User: The target is a DUF3168 domain-containing protein from Staphylococcus, with this sequence: MQSAQFQLFNYIFKQVSALGVPVITMRDYHDDVPYPFVMIQSMTDDEHKATFDSYTGRPSATLHIWGLDDDRGAHDALYMQVHNILSDDIALDGYTLFNAQINTNVSDNDTTEQTLIHTTINVEYDAH

The starting binder is this nanobody: DVQLVESGGGLVQPGGSLRLSCAYSGSISSLFLVDWYRQAPGKERELVAGIEIDEGSGADSTNYADSVKGRFTISRDSAKNTVYLQMNSLKPEDTAVYYCNAFLMSRGKPAFYWGQGTQVTVSS

The predicted pose of the binder on its target:
Amino acid sequence: MQSAQFQLFNYIFKQVSALGVPVITMRDYHDDVPYPFVMIQSMTDDEHKATFDSYTGRPSATLHIWGLDDDRGAHDALYMQVHNILSDDIALDGYTLFNAQINTNVSDNDTTEQTLIHTTINVEYDAH
Amino acid sequence: DVQLVESGGGLVQPGGSLRLSCAYSGSISSLFLVDWYRQAPGKERELVAGIEIDEGSGADSTNYADSVKGRFTISRDSAKNTVYLQMNSLKPEDTAVYYCNAFLMSRGKPAFYWGQGTQVTVSS
Repeated sequence: MQSAQFQLFNYIFKQVSALGVPVITMRDYHDDVPYPFVMIQSMTDDEHKATFDSYTGRPSATLHIWGLDDDRGAHDALYMQVHNILSDDIALDGYTLFNAQINTNVSDNDTTEQTLIHTTINVEYDAH
Repeated sequence: DVQLVESGGGLVQPGGSLRLSCAYSGSISSLFLVDWYRQAPGKERELVAGIEIDEGSGADSTNYADSVKGRFTISRDSAKNTVYLQMNSLKPEDTAVYYCNAFLMSRGKPAFYWGQGTQVTVSS
């Protein structure tokens, strides 16, 4: 049985990938990734797993959505789909996650060529 | 204007220790990831250790190549804008140029940045 944290990461990756946009981890980023895309922070350190072998915490995830300012409607639609996925109760192997607490931050980031929309989503769950 | 500067390399005997530093500076609004890579002559660059910074959760996440697990430790001192690689029980096969690589946000854009590298030589 894998940790709740590792199972949550894989669940989110699978569900968000089904939306039909690129889903990557940070090390997969490159300039050719088409906008909009979703980036999921991964927690793959085996030493952290060993520290939490008797899990009592609240599973969490942080996601980033990057998009171009020229289609803010598409960015908002993607955000809403991701938010809906994160809001649901999640049945994992040996855990049930519920009571999602979602915090969202949106910023416009001007570059020399265009404005990028960056949405950061942090979610924490209760688990039993 | 983002700069990554590695230091702490040198010549050391097998079984010895070194601590590498990666100092980052410039217009940085968010730091997401710092990795140490190494490249030995005639070989491809390989990931050695990484630290992911998650400001939302407040917890850093670390990972290591199997070849260095238990011998190398990556850590961060945010007050000094520096990431460290503590290298213990060094072996001749650890000989390489070590590079710091960061994924960060500067001037509204996310990108990877590289340092120029520091030589580590493990030899009797």

All structures here, and all verdicts on binding, are computed rather than measured.

Numbering each chain sequentially, the binder's M105 in CDR3 rests against the target's W66 and N109. Is predicted binding tighter or looser after M to F at position 105?

Expert: Looser, so the starting design remains the running best. F105 keeps both contacts and adds the target's L116, but the binder's S61 loses the target's M43. A rigid ring may fit less comfortably than a flexible chain.

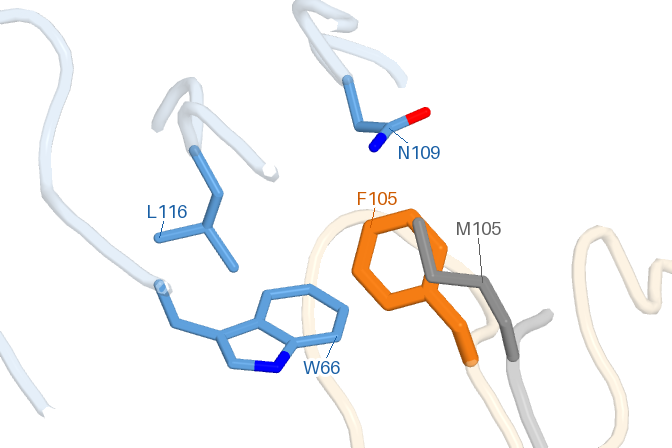
M to F at position 105 beside the target's W66, N109 and L116, with the old side chain gray, the new one orange and target residues blue. Here and below, any dashes link polar atoms that lie close in one sampled model; the text goes by what most predictions agree on, which may be fewer bonds.

User: In CDR1, F32 lies against the target's M26. How does F to R at position 32 alter recognition?

Expert: Predicted recognition worsens sharply, and the variant is dropped. No reliable bound arrangement emerges. Putting a charge against a greasy methionine is probably costly.

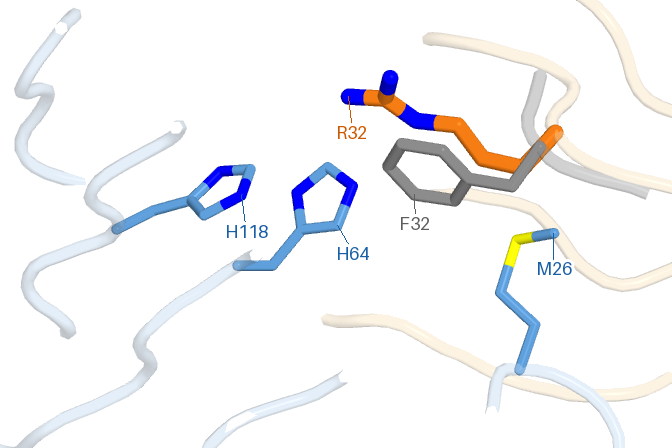
F to R at position 32, with the target's M26, H64 and H118.

User: D35 in CDR1 forms a salt bridge with the target's R27. Indicate whether D to N at position 35 raises, lowers or preserves binding.

Expert: It lowers predicted binding greatly and is set aside. The complex cannot be modelled with confidence. Asparagine has nearly the same shape but no charge, suggesting that the ion pair matters.

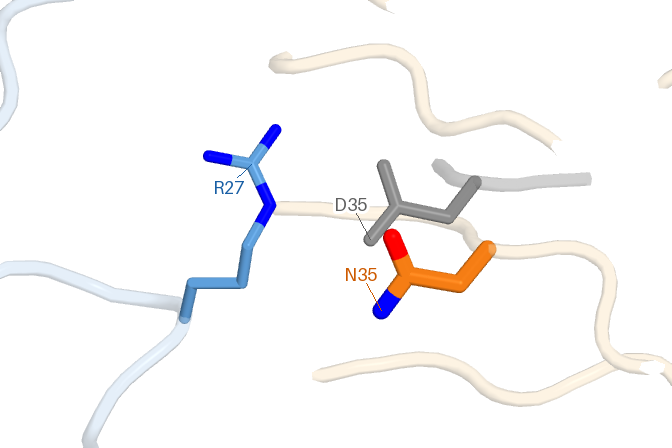
D to N at position 35, with the target's R27.

User: G56 in CDR2 only grazes the target's N122. Is binding lower or higher after G to A at position 56?

Expert: Higher, by prediction, making this the running best. A56 brushes the target's T62, T120 and N122, while the binder's S61 and T62 gain hydrogen bonds to the backbone of the target's D45 and D46, respectively. Alanine restricts backbone motion, which may steady the loop.

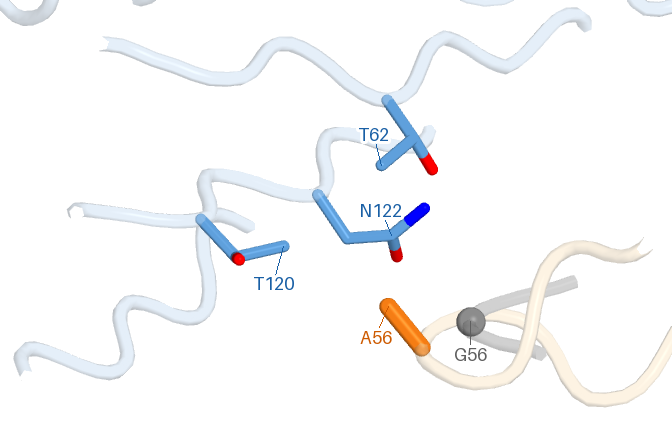
G to A at position 56, with the target's T62, T120 and N122.

User: Next door, S57 lightly touches the target's M43 and N122. Is S to D at position 57 harmful or helpful?

Expert: Harmful, the predictions suggest, so serine stays. D57 finds no lasting contact. The binder's D54 stops resting against the target's Q41 and T62, and its S61 loses the bond to the target's D45. Another negative charge in this acidic loop may displace it.

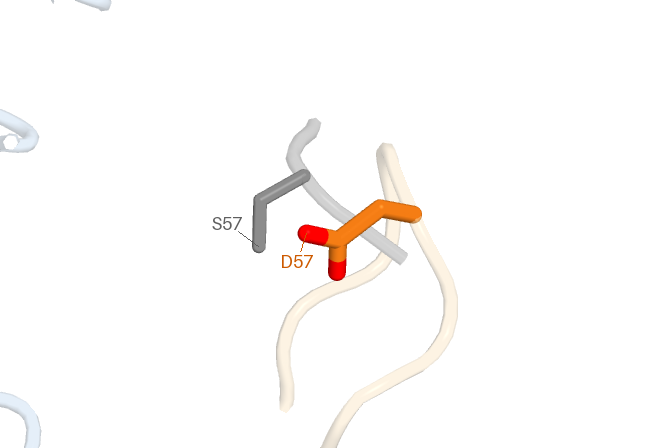
S to D at position 57, with the old binder laid onto the new pose and no target residue close enough to draw.

User: D54 in CDR2 contacts the target's Q41, M43 and T62, hydrogen-bonding to that threonine. Could you check whether D to N at position 54 gives the target a stronger partner than the running best?

Expert: No, an equivalent one by prediction, so the running best stands. N54 keeps Q41 and the T62 bond but loses M43, and the binder's S61 loses its hold on target residues 43 to 45. The charge seems dispensable, since an amide can make the same bond.

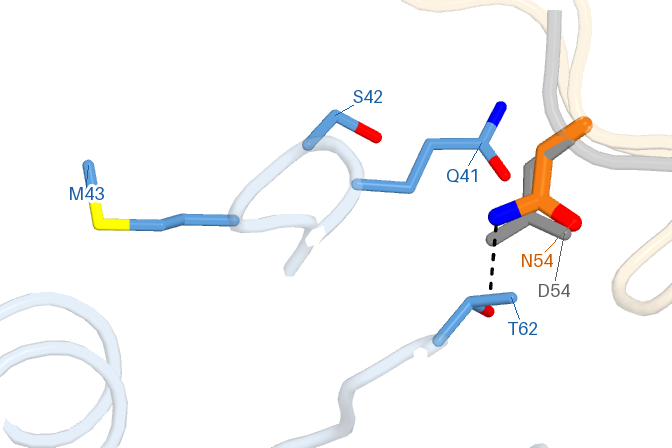
D to N at position 54, with the target's Q41, S42, M43 and T62.

User: R107 in CDR3 just skims the target's D110 and T111. Tighter or looser binding after R to G at position 107?

Expert: Neither, really, in the model, and arginine stays. G107 skims the same residues, though the binder's D54 and S61 lose some contacts around the target's M43. The long side chain apparently contributes little.

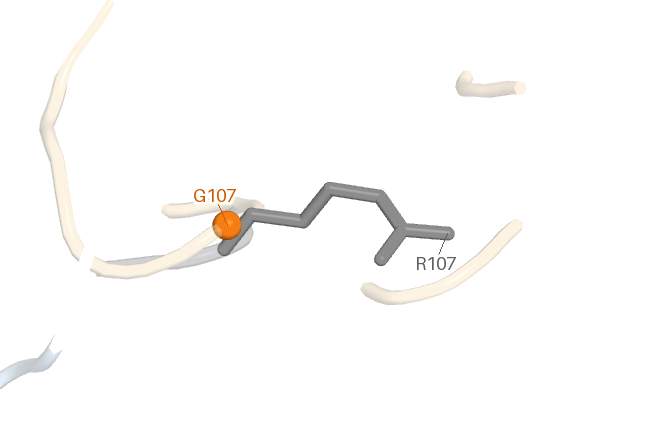
R to G at position 107, with no target residue near enough to draw.

User: Back at D54, with its contacts to the target's Q41, M43 and T62, how does D to E at position 54 alter recognition?

Expert: Predicted recognition worsens, so this is not kept. E54 retains M43 and the T62 hydrogen bond but loses Q41. The binder's N63 gains a bond to the target's R27, while its backbone bond to the target's D46 disappears. The extra length probably nudges CDR2 out of place.

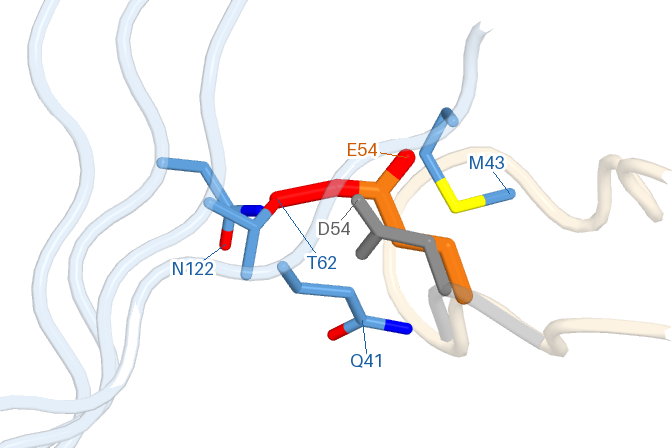
D to E at position 54, with the target's Q41, M43, T62 and N122.

User: P110 in CDR3 sits against the target's Y29 and W66, and its backbone hydrogen-bonds to Y29. Does P to L at position 110 raise, lower or preserve binding?

Expert: It raises predicted binding and joins A56 in the running best. L110 keeps both aromatic neighbours without the hydrogen bond. The binder's M105 gains the target's L116 and its N63 bonds to the target's R27, though some contacts around the target's M43 go. Leucine may fit the rings better or let CDR3 settle.

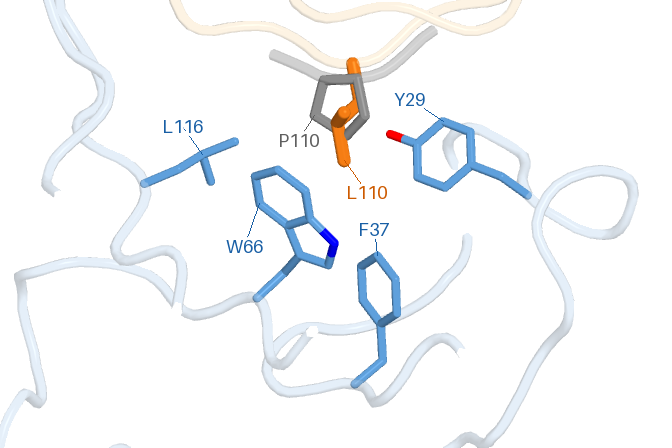
P to L at position 110, with the target's Y29, F37, W66 and L116.

User: L33 in CDR1 contacts the target's M26 and R27, and the backbone of I53 in CDR2 bonds to the target's Q41. Is binding lower or higher with L to Y at position 33 plus I to W at position 53?

Expert: Much lower, as computed, and neither is retained. Both positions keep their contacts, but the binder's L47 loses the target's R27, and its E52 loses the target's S42. Added bulk may disturb the neighbours, though neither substitution can be blamed individually.

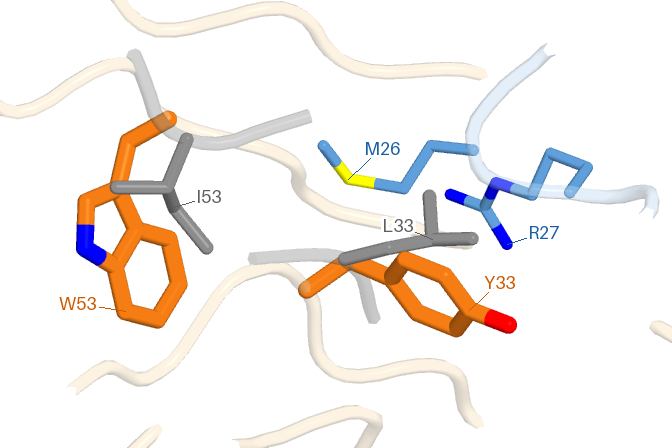
L to Y at position 33 and I to W at position 53, with the target's M26 and R27.

User: F112 in CDR3 leans on the target's R27 and Y29. Is F to L at position 112 harmful or helpful?

Expert: Harmful, going by the model, so phenylalanine stays. L112 keeps only Y29. The binder's L110 gains the target's F37, but its E52 and M105 lose the target's S42 and N109. An aromatic face likely suits arginine's flat, charged end better than leucine does.

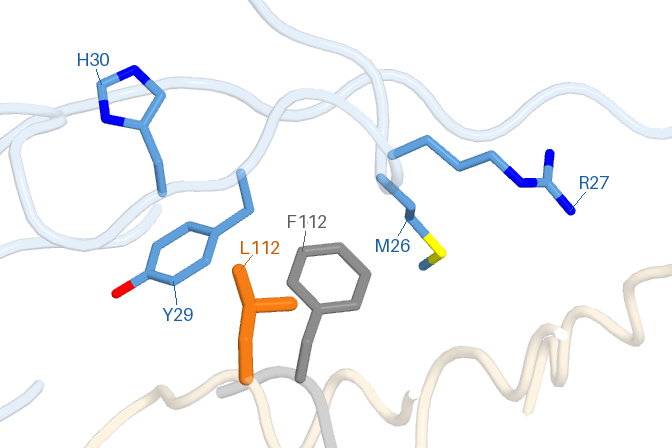
F to L at position 112, with the target's M26, R27, Y29 and H30.

User: F32 now nestles among the target's M26, H64, W66 and H118, while D54 contacts the target's Q41 and bonds to its T62. Does F to Y at position 32 with D to Y at position 54 give the target a stronger partner?

Expert: No, a weaker one in the prediction, so both are discarded. Y32 keeps the same neighbours. Y54 adds M43 and trades the T62 hydrogen bond for one to the backbone of the target's S42, while the binder's M105 loses the target's L116. Either the added hydroxyl at 32 or the bulk at 54 could be responsible.

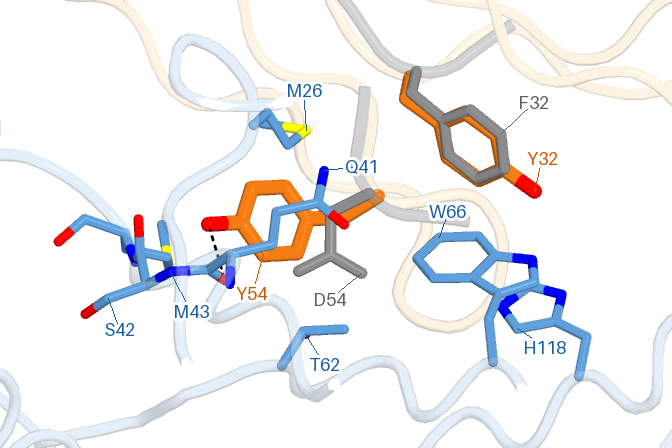
F to Y at position 32 and D to Y at position 54, with the target's M26, Q41, S42, M43, T62, W66 and H118.

User: R107 now grazes only the target's T111. Tighter or looser after R to N at position 107?

Expert: Neither, as predicted, and the running best is unchanged. N107 makes the same faint contact. As with glycine, the result suggests a tolerant position at the interface's edge.

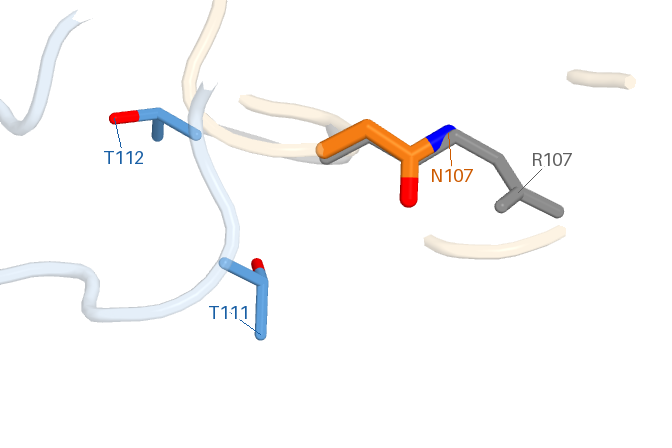
R to N at position 107, with the target's T111 and T112.

User: With R107 near the target's T111 and L110 against its Y29 and W66, how does R to T at position 107 plus L to F at position 110 alter recognition?

Expert: Modelled recognition worsens greatly, and the pair is dropped. T107 still brushes T111, and F110 adds the target's F37 and M39. However, the binder's F32 loses the target's H64 and H118, and its L47 loses the target's R27. Crowding by the ring is plausible given the tolerance at 107, but neither substitution is isolated.

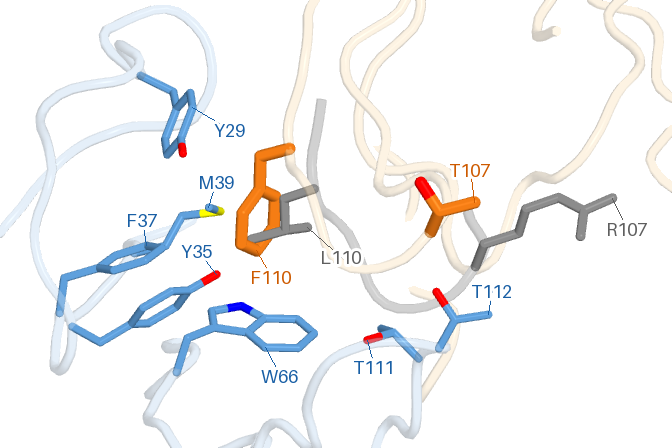
R to T at position 107 and L to F at position 110, with the target's Y29, Y35, F37, M39, W66, T111 and T112.

User: D54 contacts the target's Q41 and bonds to its T62, and M105 touches the target's W66, N109 and L116. Does D to N at position 54 with M to L at position 105 raise, lower or preserve binding?

Expert: It raises predicted binding, and both are carried forward. N54 keeps the same contacts, while L105 keeps W66 and N109 but loses L116, so the contacts don't explain the gain. N54 alone was neutral earlier, hinting at leucine, but that was before L110, so the credit remains uncertain.

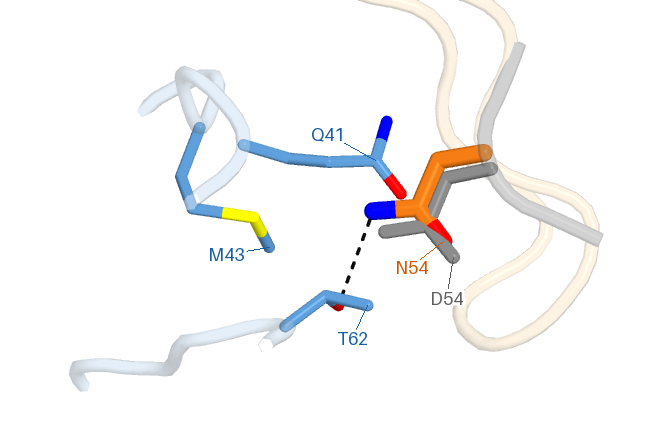
D to N at position 54, with the target's Q41, M43 and T62.

User: Which design is best overall, and what does this target want?

Expert: That last variant, carrying N54, A56, L105 and L110, is predicted to bind far better than the start, with a confidently modelled interface. Its sequence is: DVQLVESGGGLVQPGGSLRLSCAYSGSISSLFLVDWYRQAPGKERELVAGIEINEASGADSTNYADSVKGRFTISRDSAKNTVYLQMNSLKPEDTAVYYCNAFLLSRGKLAFYWGQGTQVTVSS

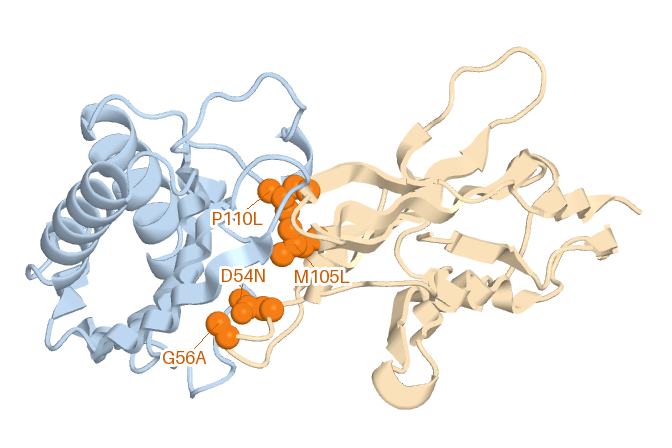
The whole final complex, with the target pale blue, the binder pale orange and side chains that differ from the start as orange spheres.

The predictions favor a binder that surrounds the target's M26 and R27. That means an acid at binder position 35 and an aromatic ring at 112 for the arginine, and F32 against the methionine, supported by L33 and F103. The target's Y29 and W66 suit medium-sized aliphatic side chains, with leucine at 110 and, less certainly, at 105. In CDR2, they favor alanine at 56 and a short polar residue at 54 that bonds to the target's T62. Position 107 appears forgiving.

They disfavor arginine at 32, losing the charge at 35, aspartate at 57, glutamate at 54 and phenylalanine at 105. Every variant introducing a larger aromatic side chain fares worse, even when it gains local contacts, so the predictions favor modest side chains that leave the surrounding interface intact.